Nanobody edits against an Acetobacteraceae DUF3297 family protein

The target is a DUF3297 family protein from Acetobacteraceae: MTDANLPDRLSTDPSSPFHDAELLARGIGIRFRGAERTNVEEYCVSEGWVRVSLGNKVDRKGKPLTMKLTGPVEPYLREQD

The starting nanobody, numbered sequentially along its chain, is: QVQLVESGGGLVQPGGSLRLSCAASGIIFRMSIAGWYRQAPGKQRELVARSYPSGRTVYADSVKGRFTISRDNDKSTVYLQMNSLKPEDTAVYYCNIMRYLIGSFGNEDSWGQGTQVTVSS

A model of the two together, with the target as the first chain:
């Protein structure tokens, strides 16, 4: 079961309307297509995608370069095992 | 590899000023939470000031109105301007750079080696 209080969409980008710094500070994990996923910069459960960073590479605006991957997304709070 | 280079500490008289700097590399600084903590002998490390990527700042009550945190994203540097210094501000000051990620097993959380600030009459 996903955590009921987690948003449908969450972004690490402070300019995004989906950014929530206090929630991010609590630690958010992601299972994507049933497996643990790292380096996620944004997710959307209802649309079924994540954006994953490509190391420390940045675009021309200084933001992480990302790749969008589609599939089932299950966010959870890392504070619980 | 994340590297933090702290500078700006020293000995100062009460009422004086110092400016601490912490230059970061190996992390996307623009997206990072940057802060200053301090630890006096025999005491636990405490938060002094924190700067969020949004521009939000947080200060300990004991430094509010006297200290100002700022950041320069182009230089990947966080600053702490310390005015009206008091003997109670004497401590080792630590830079902390942290980036919360979705899906990581831990935060990207890096600490400087510390810089001494001594305020003595």
């Amino acid at each position: 079961m996903t955590d009921a209080n987690l948003p449908d969409r969450l972004s690490t980008d402070p300019s995004s309307p989906f950014h929530d710094a206090e929630l991010l500070a609590r630690g958010i994990g992601i299972r994507f297509r049933g497996a643990e996923r790292t380096n996620v910069e944004e997710y959307c459960v209802s649309e079924g995608w994540v954006r994953v960073s490509l190391g420390n590479k940045v675009d021309r605006k200084g933001k992480p370069l990302t790749m969008k991957l589609t599939g089932p997304v299950e966010p959870y709070l890392r504070e619980q095992d | 590899q994340v590297q933090l280079v702290e500078s700006g500490g020293g000995l100062v008289q009460p009422g004086g000023s110092l400016r601490l700097s912490c230059a970061a590399s190996g992390i996307i600084f623009r997206m990072s939470i940057a802060g200053w903590y301090r630890q006096a002998p025999g005491k636990q490390r405490e938060l002094v000031a924190r700067s969020y990527p949004s521009g939000r700042t947080v200060y300990a009550d004991s430094v509010k109105g006297r200290f100002t945190i700022s950041r320069d994203n182009d230089k990947s540097t966080v600053y702490l301007q310390m005015n009206s210094l008091k003997p109670e501000d004497t401590a080792v000051y630590y830079c902390n750079i942290m980036r919360y990620l979705i899906g990581s097993f831990g935060n990207e959380d890096s600490w400087g080696q510390g810089t001494q600030v001594t305020v003595s009459s």

Nothing here rests on measurement; every structure and every effect on binding is predicted.

Trial 1 changes the binder's Ile102 to Val in CDR3. The isoleucine sits among target Leu10, Thr12, Leu24, Ile28, Ile30, Val40 and Tyr43, sharing a backbone hydrogen bond with Val40. The predicted effect on binding is unfavorable, so the starting design remains the running best. The variant cannot be placed reliably on the target. Valine, one carbon smaller, probably underfills this largely hydrophobic pocket.

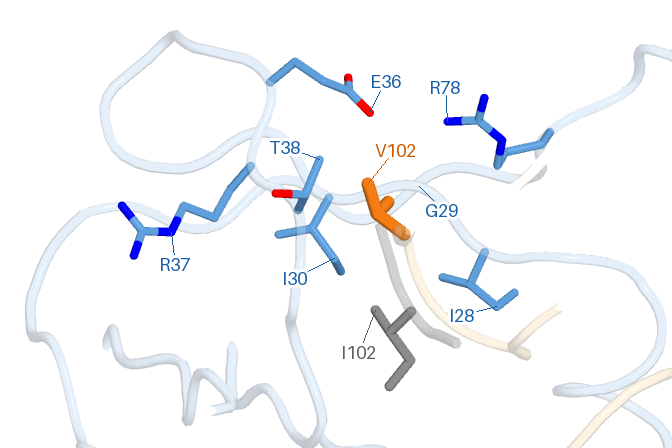
Ile102 to Val, with the old side chain gray, the new one orange, and target residues including Ile28, Ile30 and Thr38 blue. The close-ups each come from a single predicted structure, whose polar contacts are dashed; the text follows the consensus of the predictions, so the two can differ.

Trial 2 changes Leu101 to Ile in CDR3, where leucine only grazes target Thr12, Ile28, Glu41 and Arg78. Introducing isoleucine is predicted to raise binding, and the edit is kept. Ile101 rests against target Asn39. Elsewhere, binder Tyr100 reaches target Ala21, and the backbone of binder Gly26 bonds to target Asn56. Branching closer to the backbone may steady the loop in an extended shape that suits this surface.

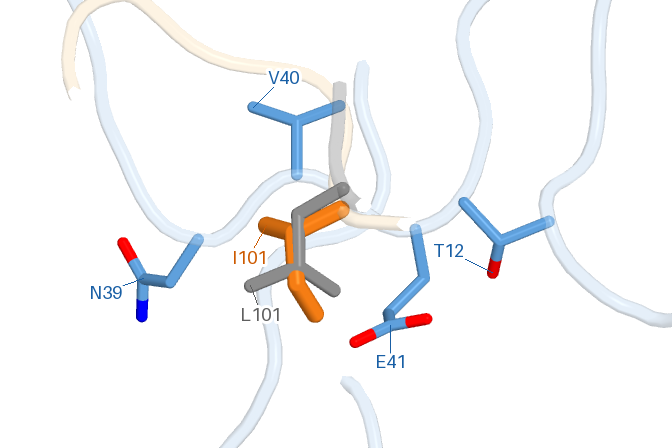
Leu101 to Ile, beside target Thr12, Asn39, Val40 and Glu41.

Trial 3 combines Arg99 to Tyr and Gly106 to Asn in CDR3. The arginine forms a salt bridge with target Glu41, while the glycine brushes target Arg78. With these edits, the binder is expected to bind much less tightly, and both are dropped. No dependable bound structure emerges. Losing the charge pair is a plausible cause, though the glycine replacement could also contribute.

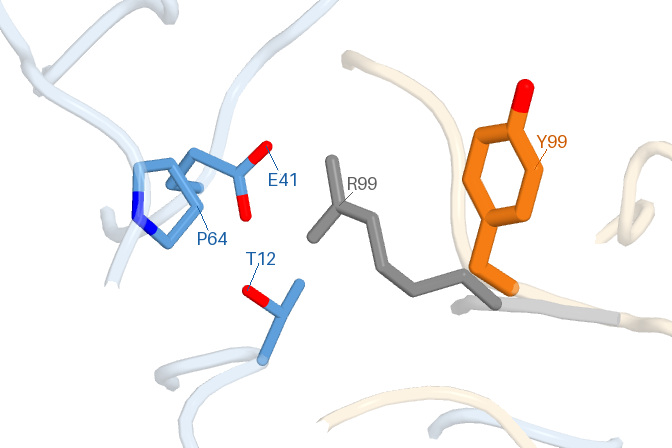
Arg99 to Tyr, overlaid on the earlier design's pose, with target Thr12, Glu41 and Pro64.

Trial 4 pairs Met31 to Asn in CDR1 with Ile102 to Thr. The methionine lies against target Asp13, Pro14, Lys63 and Pro64, and the isoleucine fills the hydrophobic pocket. The computed effect on binding is strongly unfavorable, and neither edit stays. The new contacts are uncertain. Both edits substitute smaller, polar side chains, which probably give up nonpolar contact and are costlier to bury.

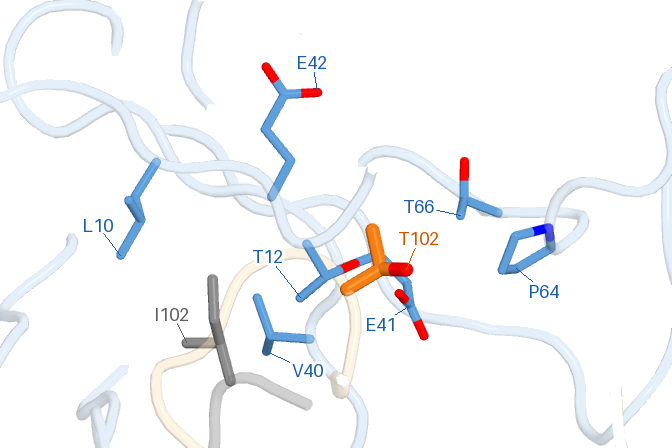
Ile102 to Thr, overlaid on the earlier design's pose, near target Leu10, Thr12 and Val40.

Trial 5 changes Gly103 to Ser, Ser104 to Asn, Gly106 to Leu and Asn107 to Leu in CDR3. Gly103 hydrogen-bonds to target Ile28 and Arg78, and Ser104 to target Glu36, Arg37 and Tyr76. Gly106 and Asn107 skim target Arg78, and Asn107 also skims target Leu24. Introducing this set is predicted to lower binding sharply, so it is discarded. The variant has no clear placement. The loop may lose a shape that glycine allows, but no single edit can be blamed.

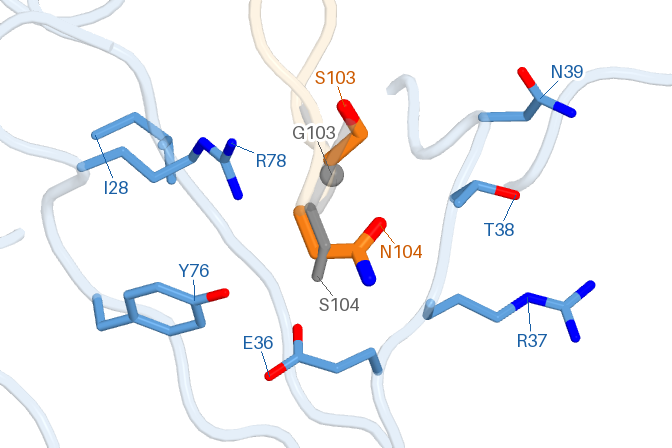
Ser104 to Asn and Gly103 to Ser, near target Ile28, Glu36, Arg37 and Arg78.

Trial 6 changes Met31 to Trp and Tyr100 to Phe. The methionine occupies the patch around target Pro14 and Pro64, while the CDR3 tyrosine leans on the target's helical Ala21, Leu24 and Ala25. With this pair, the binder is expected to bind more tightly, and both edits join the running best. Trp31 adds target Thr12 to its position's contacts, and Phe100 adds target Thr12 and His19, although binder Gly103 loses its bond to target Arg78. The broad indole may cover its patch better, and a ring without a hydroxyl may settle more closely. Their contributions are not separated here.

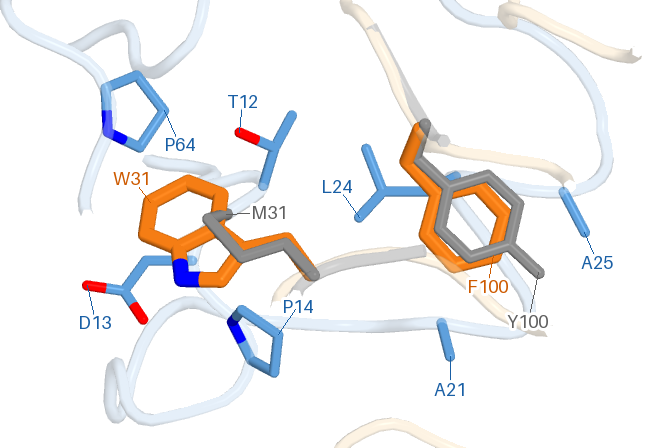
Met31 to Trp and Tyr100 to Phe, near target Thr12, Pro14, Leu24 and Pro64.

Trial 7 changes Gly26 to Asp in CDR1, along with Gly103 to Arg, Phe105 to Arg and Gly106 to Thr. Gly26 and Gly103 make backbone bonds to target Asn56 and Ile28 respectively, Phe105 rests on target Thr38, and Gly106 lies at the edge of target Arg78. The predicted effect on binding is very unfavorable, and the running best stands. The complex cannot be modelled with confidence. Added bulk and positive charge near target Arg78 might disturb the loop, among other possibilities.

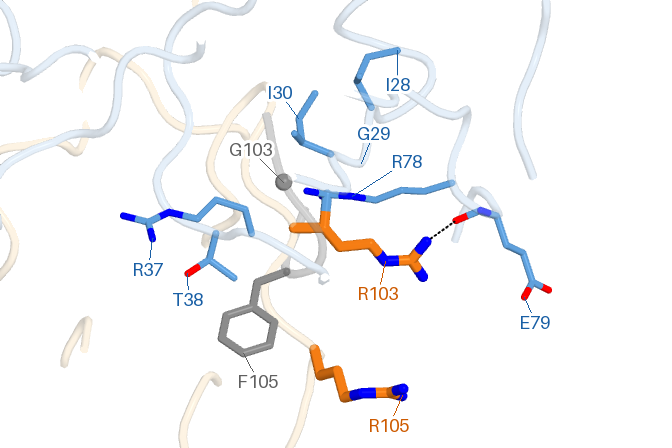
Gly103 to Arg and Phe105 to Arg, near target Ile28, Arg37, Thr38 and Arg78.

Trial 8 changes Phe100 to His. The phenyl ring touches target Thr12, His19, Ala21, Leu24 and Ala25. Introducing histidine is predicted to lower binding, so phenylalanine stays. Of those partners, His100 keeps only Leu24 and Ala25. Binder Asn107 loses a hydrogen bond to target Leu24, and the backbone bond to target Arg78 shifts from binder Ser104 to Gly103. A smaller, more polar ring seems less suited to this mostly nonpolar patch.

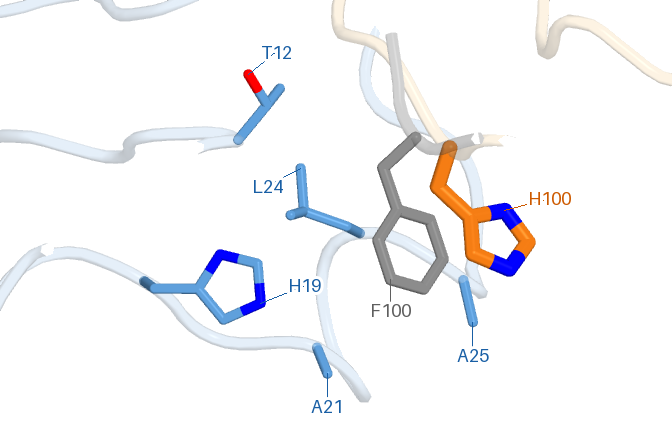
Phe100 to His, with target Thr12, His19, Ala21, Leu24 and Ala25.

Trial 9 changes Ile102 to Leu in the pocket around target Ile28, Ile30 and Val40. With leucine, the binder is expected to bind about as tightly, and the running best is unchanged. Leu102 preserves the backbone bond to target Val40 and trades contact with target Tyr43 for Glu42. The pocket apparently accepts either branching pattern at this hydrophobic volume.

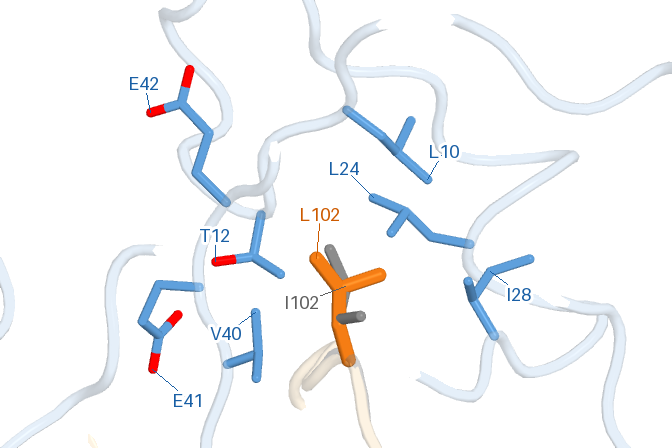
Ile102 to Leu, among target Leu10, Leu24, Ile28, Val40 and Glu42.

Trial 10 combines Ser54 to Asn, Ile102 to Leu, Gly103 to Ser and Ser104 to Gln. Ser54, in CDR2, has no lasting target contact, and Ile102 fills the pocket. Gly103 bonds to target Ile28, while Ser104 touches target Glu36 and bonds to Arg37 and Arg78. The computed effect on binding is favorable, and all four edits carry forward. The backbone bonds to target Val40, Ile28 and Arg78 survive, the one to Arg37 goes, and Asn54 remains uninvolved. Binder Ile28 gains contact with target Asn56, and binder Ile101 with target Glu41. Since leucine alone is neutral, the other edits or their combination may reseat the loops.

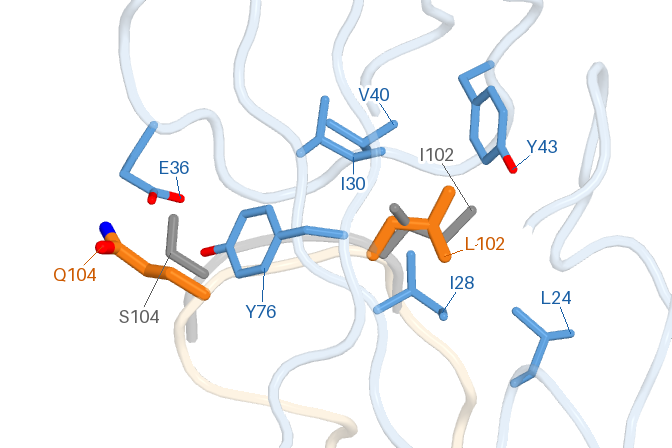
Ile102 to Leu and Ser104 to Gln, near target Ile28, Ile30, Glu36 and Val40.

Trial 11 changes Phe100 to Tyr and Ser103 to Gly. The phenylalanine spans target Thr12, His19 and the helix, and the serine pairs with the backbone of target Ile28. Introducing both is predicted to lower binding greatly, and neither is kept. Tyr100 touches only target Leu24 and Ala25. Gly103 retains the backbone bond, but binder Gln104 releases target Glu36 and Arg78. As with histidine, a polar group on the ring may hinder packing, though added loop flexibility could matter too.

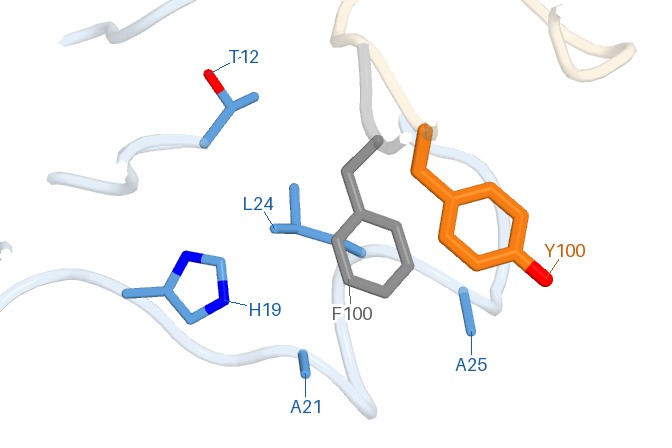
Phe100 to Tyr, with target Thr12, His19, Ala21, Leu24 and Ala25.

Trial 12 changes Ser103 to Asp, at the same backbone pairing with target Ile28. With aspartate, the binder is expected to bind far less tightly, so serine remains. Asp103 keeps that pairing, touches target Thr38, and gains a salt bridge and a backbone bond to target Arg78. However, binder Gly26 and Ile28 lose target Asn56, and binder Ile101 loses target Glu41. The local gains do not explain the result; the cost of desolvating a charge, or a shift of the whole binder, might.

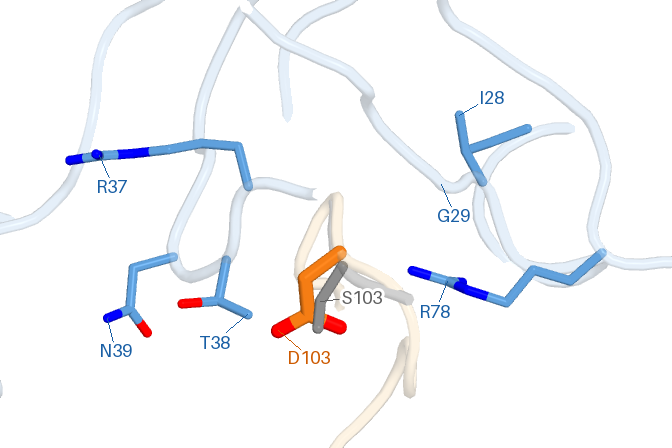
Ser103 to Asp, near target Ile28, Thr38 and Arg78.

Trial 13 changes Ile101 to Tyr, where isoleucine lies against target Asn39 and Glu41. The predicted effect on binding is strongly unfavorable, and isoleucine is retained. Tyr101 makes only glancing contact with target Thr12 and Ile28, and CDR1 again loses target Asn56. Like leucine, tyrosine lacks a branch next to the backbone, which supports the idea that this branch helps position the loop.

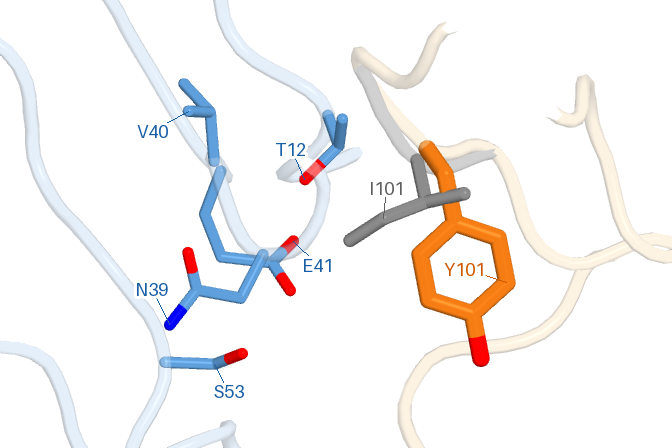
Ile101 to Tyr, near target Thr12, Asn39 and Glu41.

Trial 14 changes Gly26 to Pro, Pro53 to Phe in CDR2, Phe100 to Thr and Phe105 to Ser. The old residues meet target Asn56, Pro14, the helical patch and Thr38, respectively. Introducing these edits is predicted to lower binding steeply, and all are dropped. No trustworthy arrangement is found. Removing two aromatic rings probably costs packing, and proline restricts the CDR1 backbone, but the causes cannot be separated.

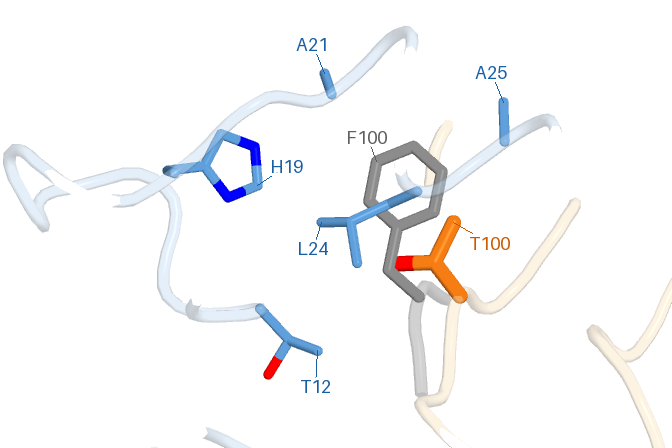
Phe100 to Thr, with target Thr12, His19, Ala21, Leu24 and Ala25.

Trial 15 changes Gln104 to Tyr. The glutamine touches target Glu36 and bonds through its backbone to target Arg78. With tyrosine, the binder is expected to bind roughly as tightly, so the running best keeps glutamine. Tyr104 holds both contacts and adds a backbone bond to target Arg37. Binder Ser103 gains target Thr38, while binder Ile101 loses target Glu41, and these changes may offset one another.

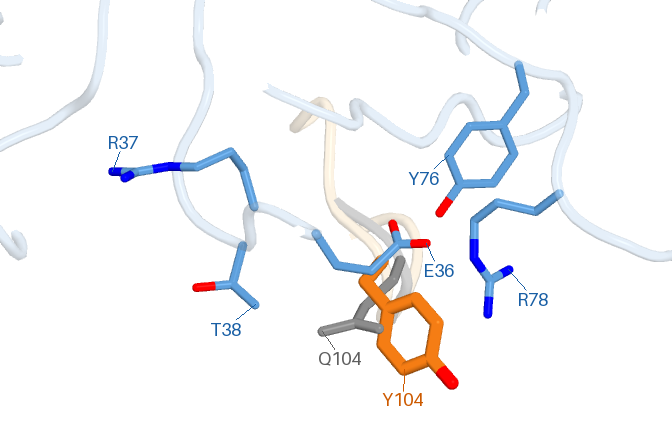
Gln104 to Tyr, near target Glu36, Arg37, Thr38 and Arg78.

Trial 16 pairs Gln104 to His with Gly106 to Tyr. The glutamine meets target Glu36 and Arg78, and the glycine scarcely reaches the latter. The computed effect on binding is very unfavorable, and neither edit is adopted. The bound geometry is unresolved. Because position 104 accommodates serine, glutamine and tyrosine, suspicion falls more on replacing Gly106, although that edit is never tested alone.

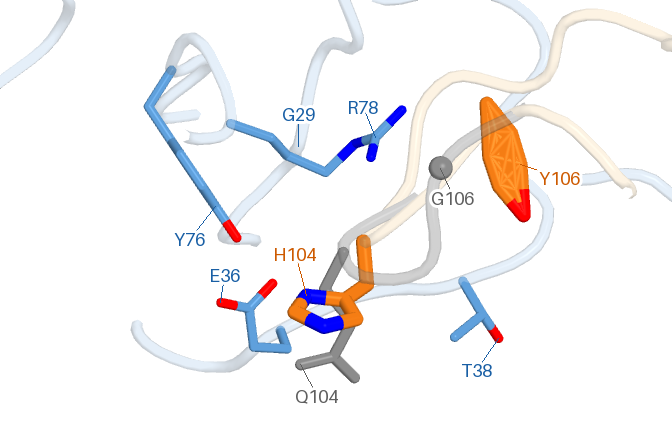
Gln104 to His and Gly106 to Tyr, near target Glu36, Thr38, Tyr76 and Arg78.

The overall best is the design from trial 10, which has a confidently modelled interface and is predicted to bind far better than the start. It carries Met31 to Trp, Ser54 to Asn, Tyr100 to Phe, Leu101 to Ile, Ile102 to Leu, Gly103 to Ser and Ser104 to Gln.

Its sequence is: QVQLVESGGGLVQPGGSLRLSCAASGIIFRWSIAGWYRQAPGKQRELVARSYPNGRTVYADSVKGRFTISRDNDKSTVYLQMNSLKPEDTAVYYCNIMRFILSQFGNEDSWGQGTQVTVSS

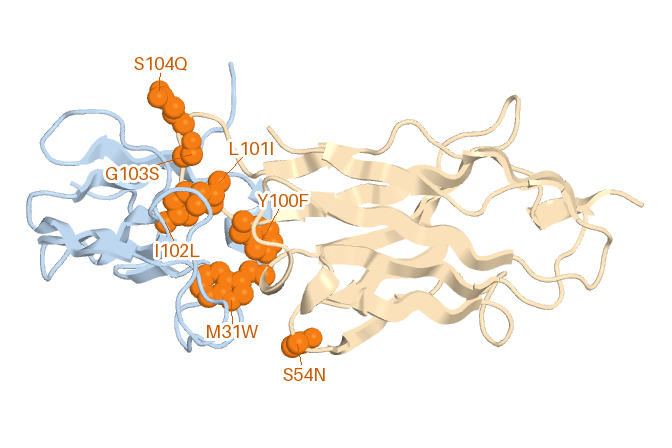
The whole final complex, with the target pale blue, the binder pale orange, and side chains that differ from the start as orange spheres.

The predictions favor an interface carried by CDR3, with phenylalanine at 100 against the target helix, isoleucine at 101 beside target Asn39, and leucine or isoleucine at 102 in the hydrophobic pocket. Backbone bonds from binder 102 and 103 to target Val40 and Ile28 hold this segment, flanked by binder Arg99 on target Glu41 and binder Phe105 on target Thr38. Position 103 appears to suit a small, neutral residue such as serine, while 104 is more permissive. In CDR1, the favored design lays Trp31 across target Pro14 and Pro64 and keeps Gly26 and Ile28 against target Asn56.

The predictions argue against smaller side chains at 102, polar ones at 100, leucine or tyrosine at 101, and aspartate at 103, even with its salt bridge. Replacing Gly26, Arg99, Phe105 or Gly106 also looks risky, though that evidence comes only from combined edits.